Problems and Solutions at a Nanobody Interface on a DUF5655 Domain

A glutamate beside a patch of alanines is the landmark of this site: a negative charge at the edge of a small, greasy surface. It belongs to the target, a bacterial DUF5655 domain-containing protein. The binder is a nanobody, which reaches the target with three loops. Structures and binding effects alike come from a structure prediction model's scoring of the interface; none is measured.

Target sequence: MIPASERAFFIGHESALPIYERLREAVCALDEGIEVRVGRSQLSFYGRHMFAAVSFLKARKAADRPPVYLTLTVGLPFRLDTPRVDVATEPYPGRWTHHLTLSLEADVDEELMAWVAEAYDFSEAKR
Starting nanobody: QVQLVESGGGLVQAGGSLRLSCAASGRTRKPYGMGWFRQAPGKEREFVAAIKIVFGNTYYADSVKGRFTISRDNAKNTVYLQMNSLKPEDTAVYYCAAAFDFLAPLVLESSYVYWGQGTQVTVSS

A model of the two together, with the target as the first chain:
């Protein structure tokens, strides 16, 4: 069940909501203490710290961007080597920010969730 | 760390049913997978059933397919093993185990990092 404040983030993007619903359920299943915080440009997943976020960031070039999408952002201590990552940057030494474009509920799969879970573990290890 | 507490073992007649429970507790992230293994006296511990917690995929040893069902209750952090049509050959200590590697094959003992104390299941003829 998605709170009204989070649902409101999808006004004008209602077709992406099923992707978010599946992702939200999977991410929150990692730990009961995980919270979602609503921002102007993203919904952020928090344990003790933010470890992932969703947004409508245009990480993929327009020619290749699906008409319905949701961008997942995850922070890891290493760079992912996969075509599923559209953009990867290292804003701080040893911290890689990855942006992945999701266009189907099926894109929320075990491979994706393994990366999200690693992001959570990485984040929880910080002081 | 994760603590696993099994319950529901006991004595049952052949053809009967039992339901085992395994409750996971702790302040760490929930496991990716939970499994049941069993060990009969004088035998090596063997895989029985496993479930992936997030997406719910299930796996069974051939010897229990169609008779045993693994399920989860995410709200209670609990995994169940429903054992139907029990046979004397099912007599064993049943162990619950937890895995934290998302991609590890749940049929292998080496995938599991935490183990319960075990609960005795005895099936009489």
């Amino acid at each position: 069940m998605i709170p009204a404040s989070e649902r409101a983030f999808f006004i004008g993007h209602e077709s992406a909501l099923p992707i978010y619903e599946r992702l939200r359920e999977a991410v929150c299943a990692l730990d009961e203490g995980i919270e979602v915080r609503v921002g102007r440009s993203q919904l952020s997943f928090y344990g003790r710290h933010m470890f992932a976020a969703v947004s409508f960031l245009k990480a993929r070039k327009a020619a290749d961007r699906p008409p319905v999408y949701l961008t997942l952002t995850v922070g890891l201590p290493f760079r992912l080597d996969t075509p599923r990552v559209d953009v990867a940057t290292e804003p701080y030494p040893g911290r890689w920010t990855h942006h992945l474009t999701l266009s189907l509920e099926a894109d929320v799969d075990e491979e994706l969730m393994a990366w999200v879970a690693e992001a959570y573990d990485f984040s929880e290890a910080k002081r | 760390q994760v603590q696993l507490v099994e319950s529901g073992g006991g004595l049952v007649q052949a053809g009967g049913s039992l339901r085992l429970s395994c409750a996971a507790s702790g302040r760490t992230r929930k496991p990716y997978g939970m499994g049941w293994f069993r060990q009969a006296p004088g035998k090596e511990r063997e895989f029985v059933a496993a479930i992936k917690i997030v997406f719910g995929n299930t796996y069974y040893a051939d010897s229990v397919k169609g008779r045993f069902t693994i399920s989860r209750d995410n709200a209670k952090n609990t995994v169940y093993l429903q054992m139907n049509s029990l046979k004397p050959e099912d007599t064993a200590v049943y162990y619950c185990a937890a895995a934290f590697d998302f991609l590890a094959p749940l049929v292998l003992e080496s995938s599991y990092v935490y183990w319960g104390q075990g609960t005795q299941v005895t099936v009489s003829s």

Residues are numbered straight along each chain. The landmark is target Glu110. Near it lie target Ala26, Ala29, Leu30, Met113, Ala114 and Ala117, with the acidic Asp121 further along. In the starting model, binder Lys52 pairs with Glu110 and binder Arg29 with Asp121, while binder Phe55 and Phe102 cover the greasy ground. Each round tries substitutions on the best design so far.

Problem: How would you describe the impact on binding of valine in place of Arg29 (first loop) together with isoleucine in place of Phe55 (second loop)?

Solution: Negative, most likely, and by a wide margin. The starting design remains the best. Arg29 had a salt bridge with target Asp121, and Phe55 lay across Arg22, Ala26, Val108, Asp109, Glu110 and Met113. The model no longer places the variant with confidence. Valine has no charge to offer Asp121, which probably contributes, but the two losses cannot be separated.

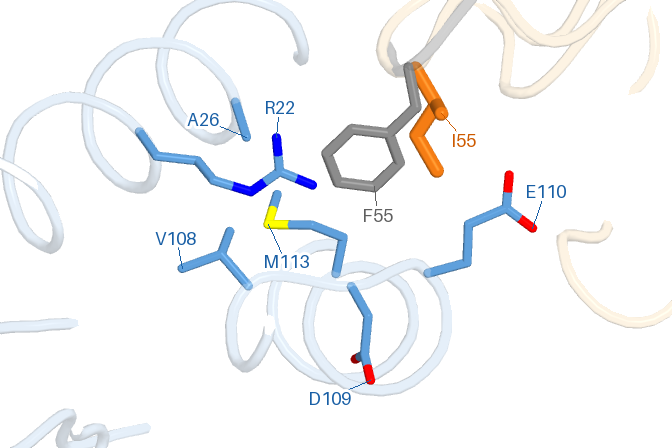
Isoleucine (orange) in place of Phe55 (gray), laid onto the earlier pose, with target Arg22, Ala26, Val108, Asp109, Glu110 and Met113 in blue. In every panel, a dashed line is a polar contact in that particular model; the text goes by what most predictions agree on, which may be fewer bonds.

Problem: What do lysine in place of Tyr32 (first loop) and asparagine in place of Phe55 do to the binder's affinity for the target?

Solution: They lower it sharply, according to the prediction, so neither is kept. Tyr32 rested on target Leu30 and Ala117, and Phe55 on its wide patch around Met113. Both substitutions put polar groups where the binder had aromatic rings, a likely poor match for greasy neighbors. No reliable placement emerges.

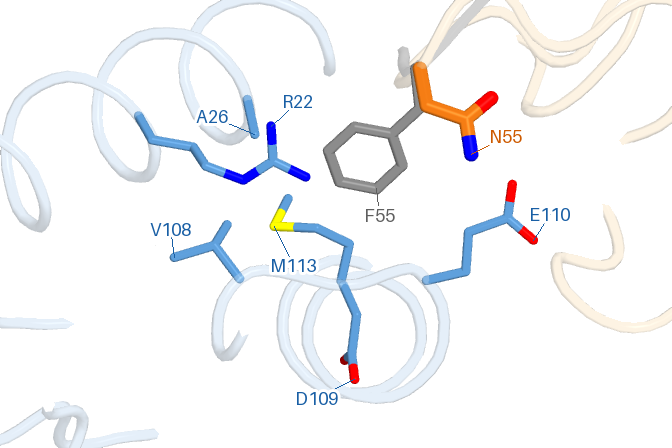
Asparagine in place of Phe55, laid onto the earlier pose, facing target Arg22, Ala26, Val108, Asp109, Glu110 and Met113.

Problem: If you don't mind my asking, does putting leucine in place of both Phe55 and Phe102 (third loop) reduce how well the binder holds onto the target?

Solution: Yes, the predicted hold is greatly reduced, and the starting design still leads. Phe102 touched target Glu110, Met113 and Ala114, beside the patch under Phe55. Leucine is greasy too, so greasiness alone seems not to be enough; the lost breadth of two rings is a plausible reason. The model gives no dependable arrangement for the pair.

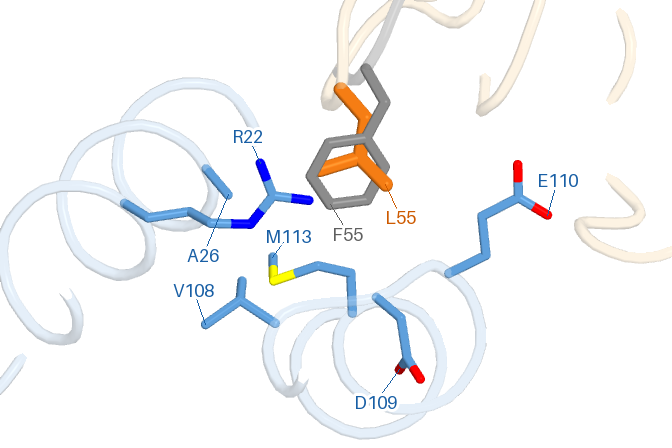
Leucine in place of Phe55, near target Arg22, Ala26, Val108, Asp109, Glu110 and Met113.

Problem: How would you describe the impact of glycine in place of Lys52, tryptophan in place of Ile53 (both second loop) and tyrosine in place of Phe102?

Solution: Negative, most likely, and large. The starting design stands. Lys52 made a salt bridge with target Glu110, which glycine, having no side chain, cannot make. Ile53 had no steady contact to lose, and tyrosine keeps a ring at position 102. The missing charge is a reasonable suspect, though the round does not isolate it, and the predicted placement is unreliable.

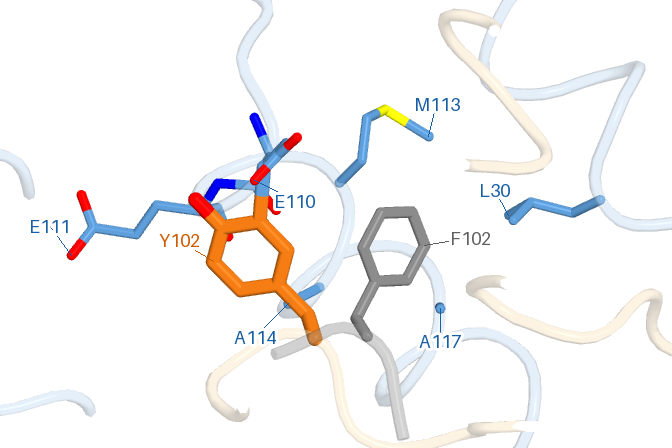
Tyrosine in place of Phe102, near target Leu30, Glu110, Glu111, Met113, Ala114 and Ala117.

Problem: What do tyrosine in place of Thr28, glutamate in place of Arg29 and arginine in place of Phe102 do to affinity?

Solution: They lower it, with a large predicted drop, and the best design so far is unchanged. Thr28 had no steady contact. Arg29 was paired with target Asp121, so glutamate sets one negative charge near another, and repulsion is the likely trouble. Arginine also replaces the greasy ring at 102. The model finds no trustworthy fit, and the shares of blame stay unknown.

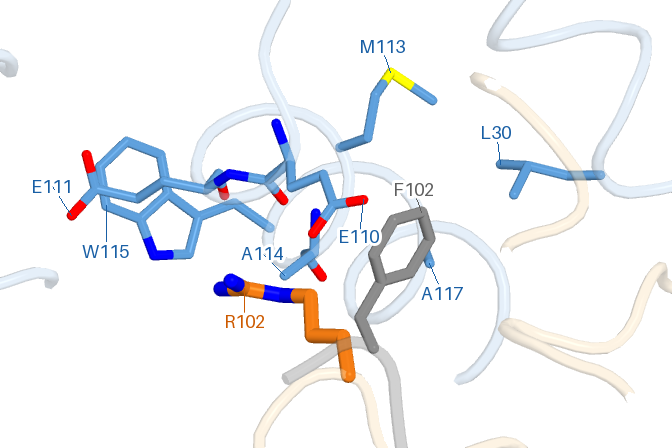
Arginine in place of Phe102, laid onto the earlier pose, near target Leu30, Glu110, Glu111, Met113, Ala114, Trp115 and Ala117.

Problem: Might I ask whether arginine in place of Lys30 (first loop), tyrosine in place of Lys52 and isoleucine in place of Val54 (second loop) reduce the binder's hold?

Solution: Yes, the hold is predicted to be much weaker, and the trio is dropped. Lys30 had a salt bridge with target Glu32 and a backbone hydrogen bond with Leu30; Lys52 paired with Glu110; Val54 sat on Ala26 and Ala29. Arginine keeps its positive charge, but tyrosine gives up the one facing Glu110, a possible cause. The model cannot settle the pose.

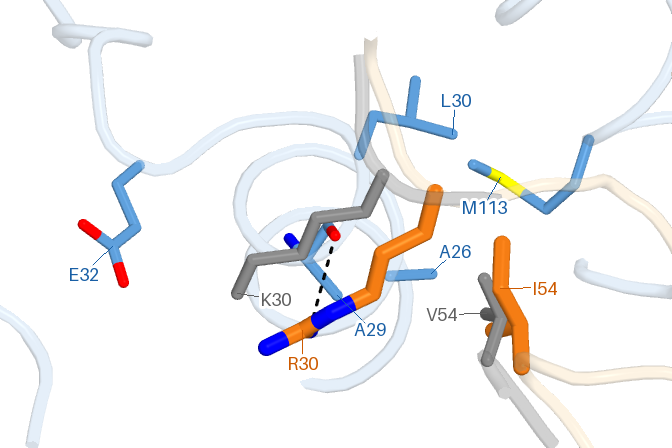
Arginine in place of Lys30 and isoleucine in place of Val54, near target Ala26, Ala29, Leu30, Glu32 and Met113.

Problem: How would you describe the impact of isoleucine in place of Val54, serine in place of Leu103 and aspartate in place of Pro105 (both third loop)?

Solution: Positive, most likely. All three are carried forward in a new best design. Val54 touched target Ala26 and Ala29; Ile54 touches Ala29 and Leu30. Leu103 had only a marginal contact with Ala114, and Ser103 has none that lasts; position 105 is free of steady contact before and after. Elsewhere, Tyr32 gains a hydrogen bond to Glu110 but leaves Ala117, and Phe55 leaves Ala26 and Val108. With such mixed changes, the contacts do not explain the gain, and no single substitution earns the credit.

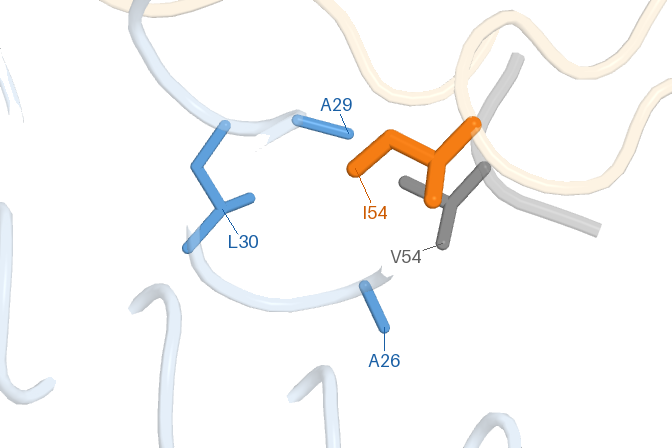
Isoleucine in place of Val54, beside target Ala26, Ala29 and Leu30.

Problem: What do serine in place of Arg29, tryptophan in place of Phe55 and tyrosine in place of Phe102 do to affinity?

Solution: They lower it markedly, by prediction, so the design with Ile54 is kept. Arg29 still paired with target Asp121, Phe55 touched Glu110 and Met113, and Phe102 lay on Leu30, Met113, Ala114 and Ala117. Serine is too short and uncharged to replace that salt bridge, a likely part of the problem. Both rings remain aromatic, yet no confident placement results.

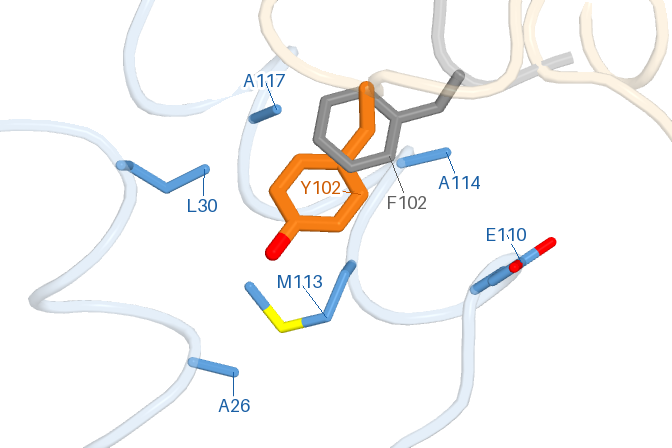
Tyrosine in place of Phe102, near target Ala26, Leu30, Glu110, Met113, Ala114 and Ala117.

Problem: Would you mind telling me whether phenylalanine in place of Lys30 and tyrosine in place of Phe55 reduce how well the binder holds on?

Solution: Yes, the predicted hold is far weaker, and both are set aside. Lys30 had a backbone hydrogen bond with target Leu30, and Phe55 touched Glu110 and Met113. Tyrosine is phenylalanine plus a hydroxyl, so the change at 55 is small; the one at 30 swaps a charge for a ring. The earlier contacts do not show which matters more, and the new pose is uncertain.

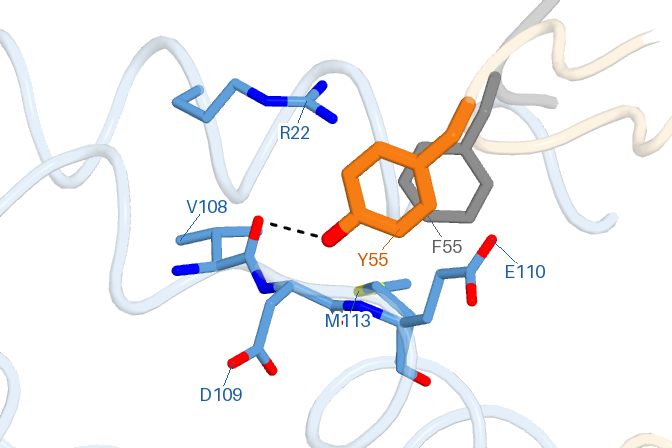
Tyrosine in place of Phe55, near target Arg22, Val108, Asp109, Glu110 and Met113.

Problem: How would you describe the impact of serine in place of Tyr32 and arginine in place of Phe100 (third loop)?

Solution: Positive, most likely, and the pair joins the best design so far. Tyr32 gives up its hydrogen bond and packing with target Glu110, and Ser32 makes no steady contact. Phe100 had none, whereas Arg100 forms a salt bridge with Asp121, joining Arg29 there. Phe55 regains Ala26, Val108 and Asp109, while Ile54 leaves Ala29. The new opposite-charge pairing probably helps, though the two substitutions were not tested apart.

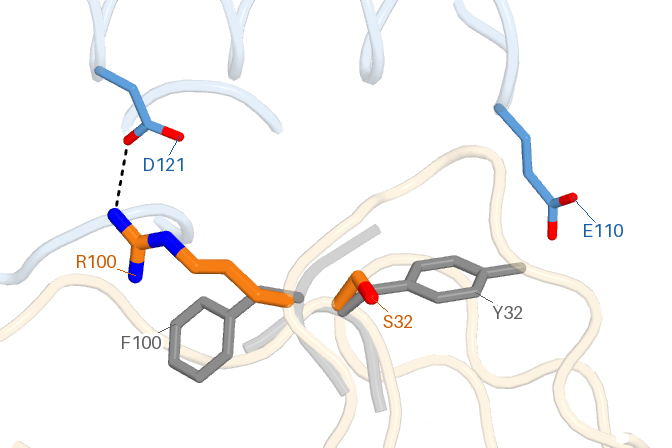
Serine in place of Tyr32 and arginine in place of Phe100, with target Glu110 and Asp121.

Problem: What do isoleucine in place of Lys30, methionine in place of Phe55 and isoleucine in place of Phe102 do to affinity?

Solution: They lower it steeply in the prediction, and the design with Arg100 stays in front. Phe55 again covered its full patch from target Arg22 to Met113, and Phe102 lay on Leu30, Ala114 and Ala117. The replacements are greasy but not aromatic, so losing two flat rings may be costly. Lys30 changes too, and the model offers no firm pose.

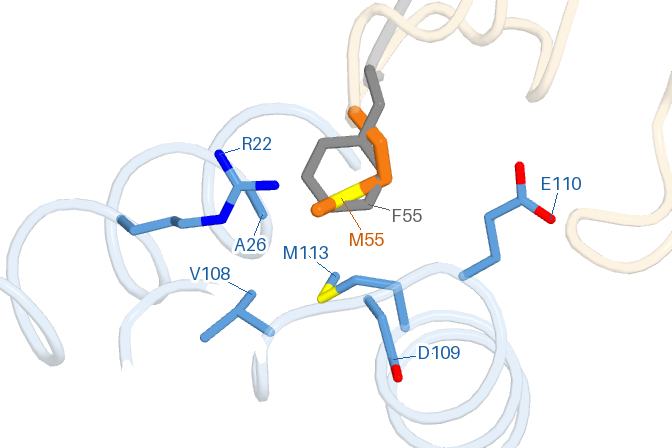
Methionine in place of Phe55, near target Arg22, Ala26, Val108, Asp109, Glu110 and Met113.

Problem: May I ask whether isoleucine in place of Arg29, on its own, reduces the binder's hold?

Solution: Yes, the hold is predicted to drop heavily, and Arg29 stays. This time one substitution bears the whole effect. Arg29 touched target Asp31, Tyr120 and Asp121, with a salt bridge to the last. Isoleucine cannot carry a charge, which is the likely reason, and Arg100 evidently does not make up for it. The variant has no secure predicted placement.

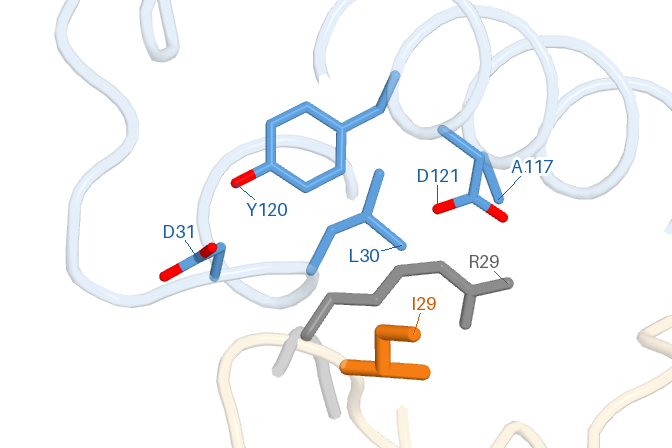
Isoleucine in place of Arg29, near target Leu30, Asp31, Ala117, Tyr120 and Asp121.

Problem: How would you describe the impact of arginine in place of Ile54, again alone?

Solution: Negative, most likely, and strongly so; Ile54 is retained. It rested on target Ala26 and Leu30, both greasy. Arginine is longer and charged, a probable mismatch with that surface. The model loses confidence in where the binder sits.

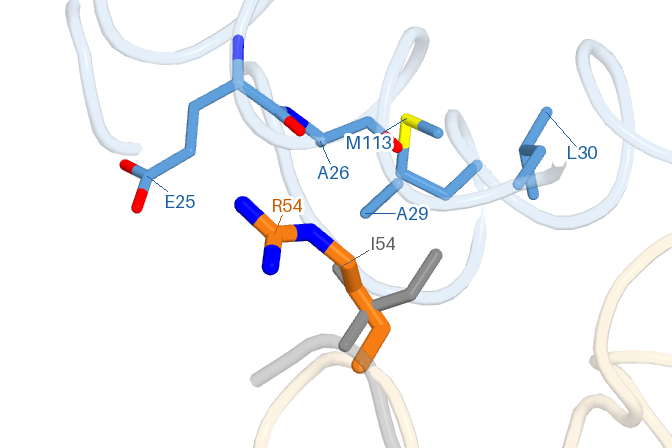
Arginine in place of Ile54, near target Glu25, Ala26, Ala29, Leu30 and Met113.

Problem: What do glutamate in place of Arg29 and leucine in place of Lys52 do to affinity?

Solution: They lower it by a large predicted amount, and neither is adopted. Both positions held salt bridges, Arg29 with target Asp121 and Lys52 with Glu110. Glutamate reverses one charge and leucine removes the other, so the acidic residues probably lose their partners. No credible pose is found, and the round does not divide the loss between them.

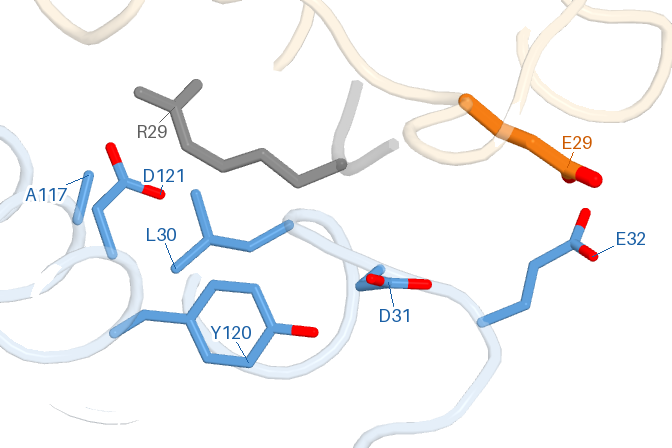
Glutamate in place of Arg29, laid onto the earlier pose, near target Leu30, Asp31, Glu32, Ala117, Tyr120 and Asp121.

Problem: Forgive the question, but do lysine in place of Ile54, phenylalanine in place of Tyr59 (second loop) and leucine in place of Phe102 reduce the hold?

Solution: Yes, the predicted hold is badly reduced, and the best design so far is untouched. Tyr59 had no steady contact. Ile54 touched target Ala26 and Leu30, where lysine brings an unwelcome charge, the likeliest reason given the greasy surroundings. Phe102 also loses its ring, so the blame may be shared. The pose is not dependable.

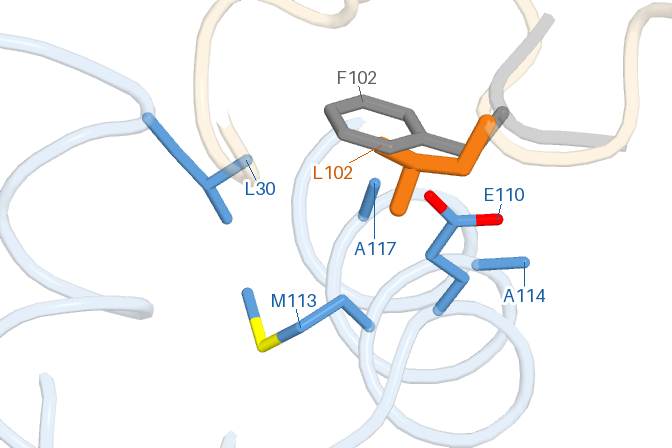
Leucine in place of Phe102, laid onto the earlier pose, near target Leu30, Glu110, Met113, Ala114 and Ala117.

Problem: How would you describe the impact of tryptophan in place of Lys30 and phenylalanine in place of Ile54?

Solution: Negative, most likely, and large, so both are left out. Yet here the model does show a pose. Trp30 keeps the backbone hydrogen bond with target Leu30 and packs against it; Phe54 touches Ala26, Ala29 and Leu30, more than Ile54 did. Only Phe55's contact with Ala26 disappears. These contacts do not explain so large a drop.

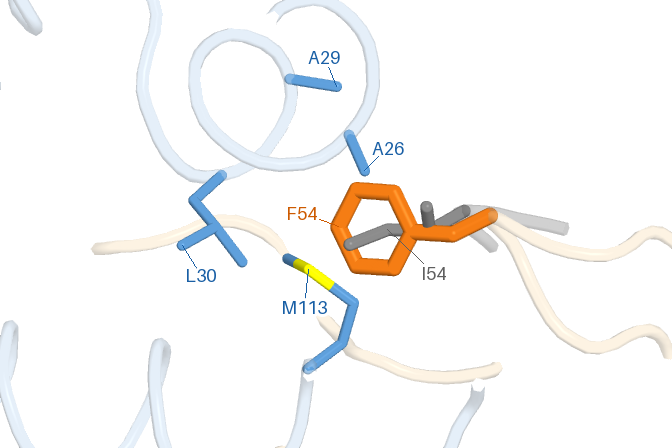
Phenylalanine in place of Ile54, near target Ala26, Ala29, Leu30 and Met113.

Problem: What does leucine in place of Ser103 do to affinity?

Solution: It raises it, by prediction, and Leu103 enters the best design so far. Ser103 had only a fleeting contact with target Ala114. Leu103 packs against Glu110, Glu111 and Ala114, and its larger greasy side chain is the likely reason. This restores the starting residue, but within a changed design.

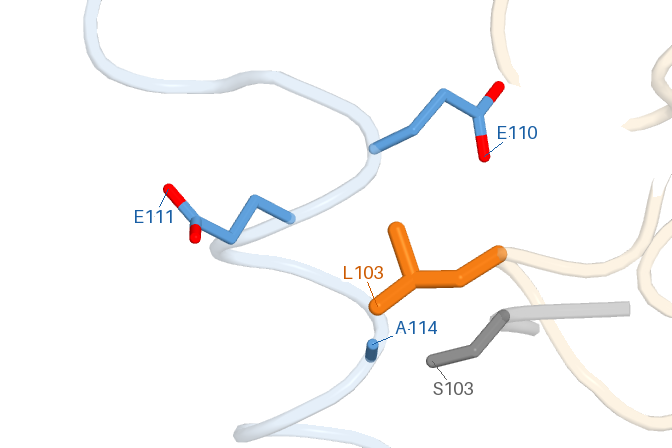
Leucine in place of Ser103, near target Glu110, Glu111 and Ala114.

Problem: If I may ask, do phenylalanine in place of Arg29, glutamate in place of Lys30 and asparagine in place of Phe55 reduce the hold?

Solution: Yes, the hold is predicted to fall severely, and none is kept. Arg29 touched target Leu30, Ala117, Tyr120 and Asp121, with its salt bridge to Asp121; Lys30 had its backbone bond and packing with Leu30; Phe55 covered its usual patch. Two positive charges vanish near an acidic stretch, a likely handicap. The model reaches no confident pose, and the three effects remain entangled.

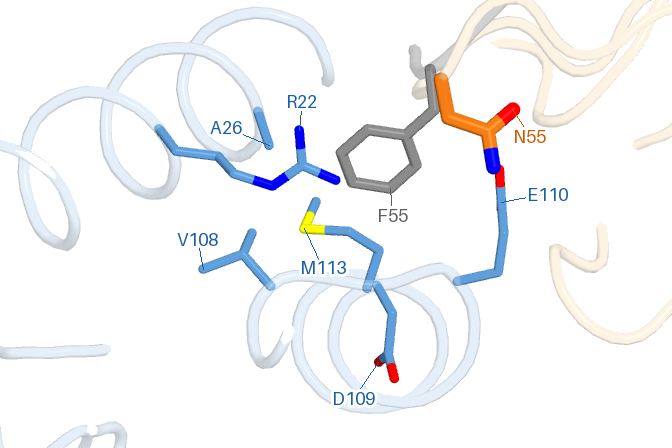
Asparagine in place of Phe55, laid onto the earlier pose, near target Arg22, Ala26, Val108, Asp109, Glu110 and Met113.

The overall best is therefore the design completed by Leu103. It differs from the start by Ser32, Ile54, Arg100 and Asp105, and is predicted to bind far better.

Final nanobody: QVQLVESGGGLVQAGGSLRLSCAASGRTRKPSGMGWFRQAPGKEREFVAAIKIIFGNTYYADSVKGRFTISRDNAKNTVYLQMNSLKPEDTAVYYCAAARDFLADLVLESSYVYWGQGTQVTVSS

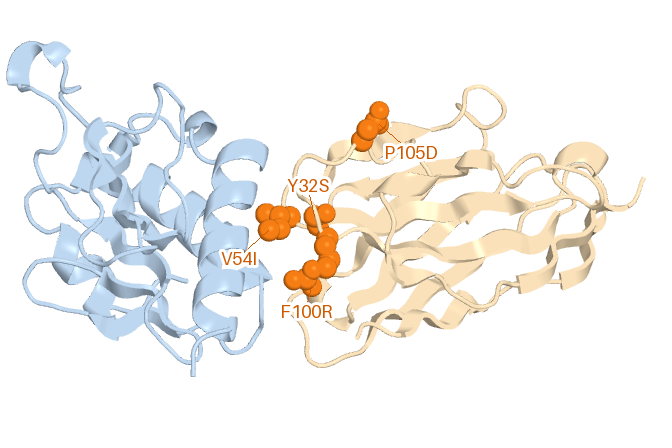
The whole final complex, target pale blue and binder pale orange, with the side chains that differ from the start as orange spheres.

What does this target want from a binder? The predictions favor positive charge opposite Asp121. Arg29 is the clearest case, since isoleucine alone there is costly; Arg100 probably adds to it. They also favor lysine at 52, near Glu110, though its replacements were never tried alone. At 54, a medium-sized greasy side chain suits the alanines and Leu30, and arginine is best avoided. Leu103 adds useful greasy contact beside Glu110.

Phenylalanine is the safe choice at 55 and 102. Every replacement tried fared badly, including other aromatic ones, but always in company, so the lesson is strong in pattern and not proven for either position. Lys30 deserves the same caution: no replacement succeeded, even when its backbone hydrogen bond survived. Position 32 seems more forgiving, as serine is tolerated alongside Arg100. Above all, avoid negative charge facing the target's acids, and charged side chains against its alanines.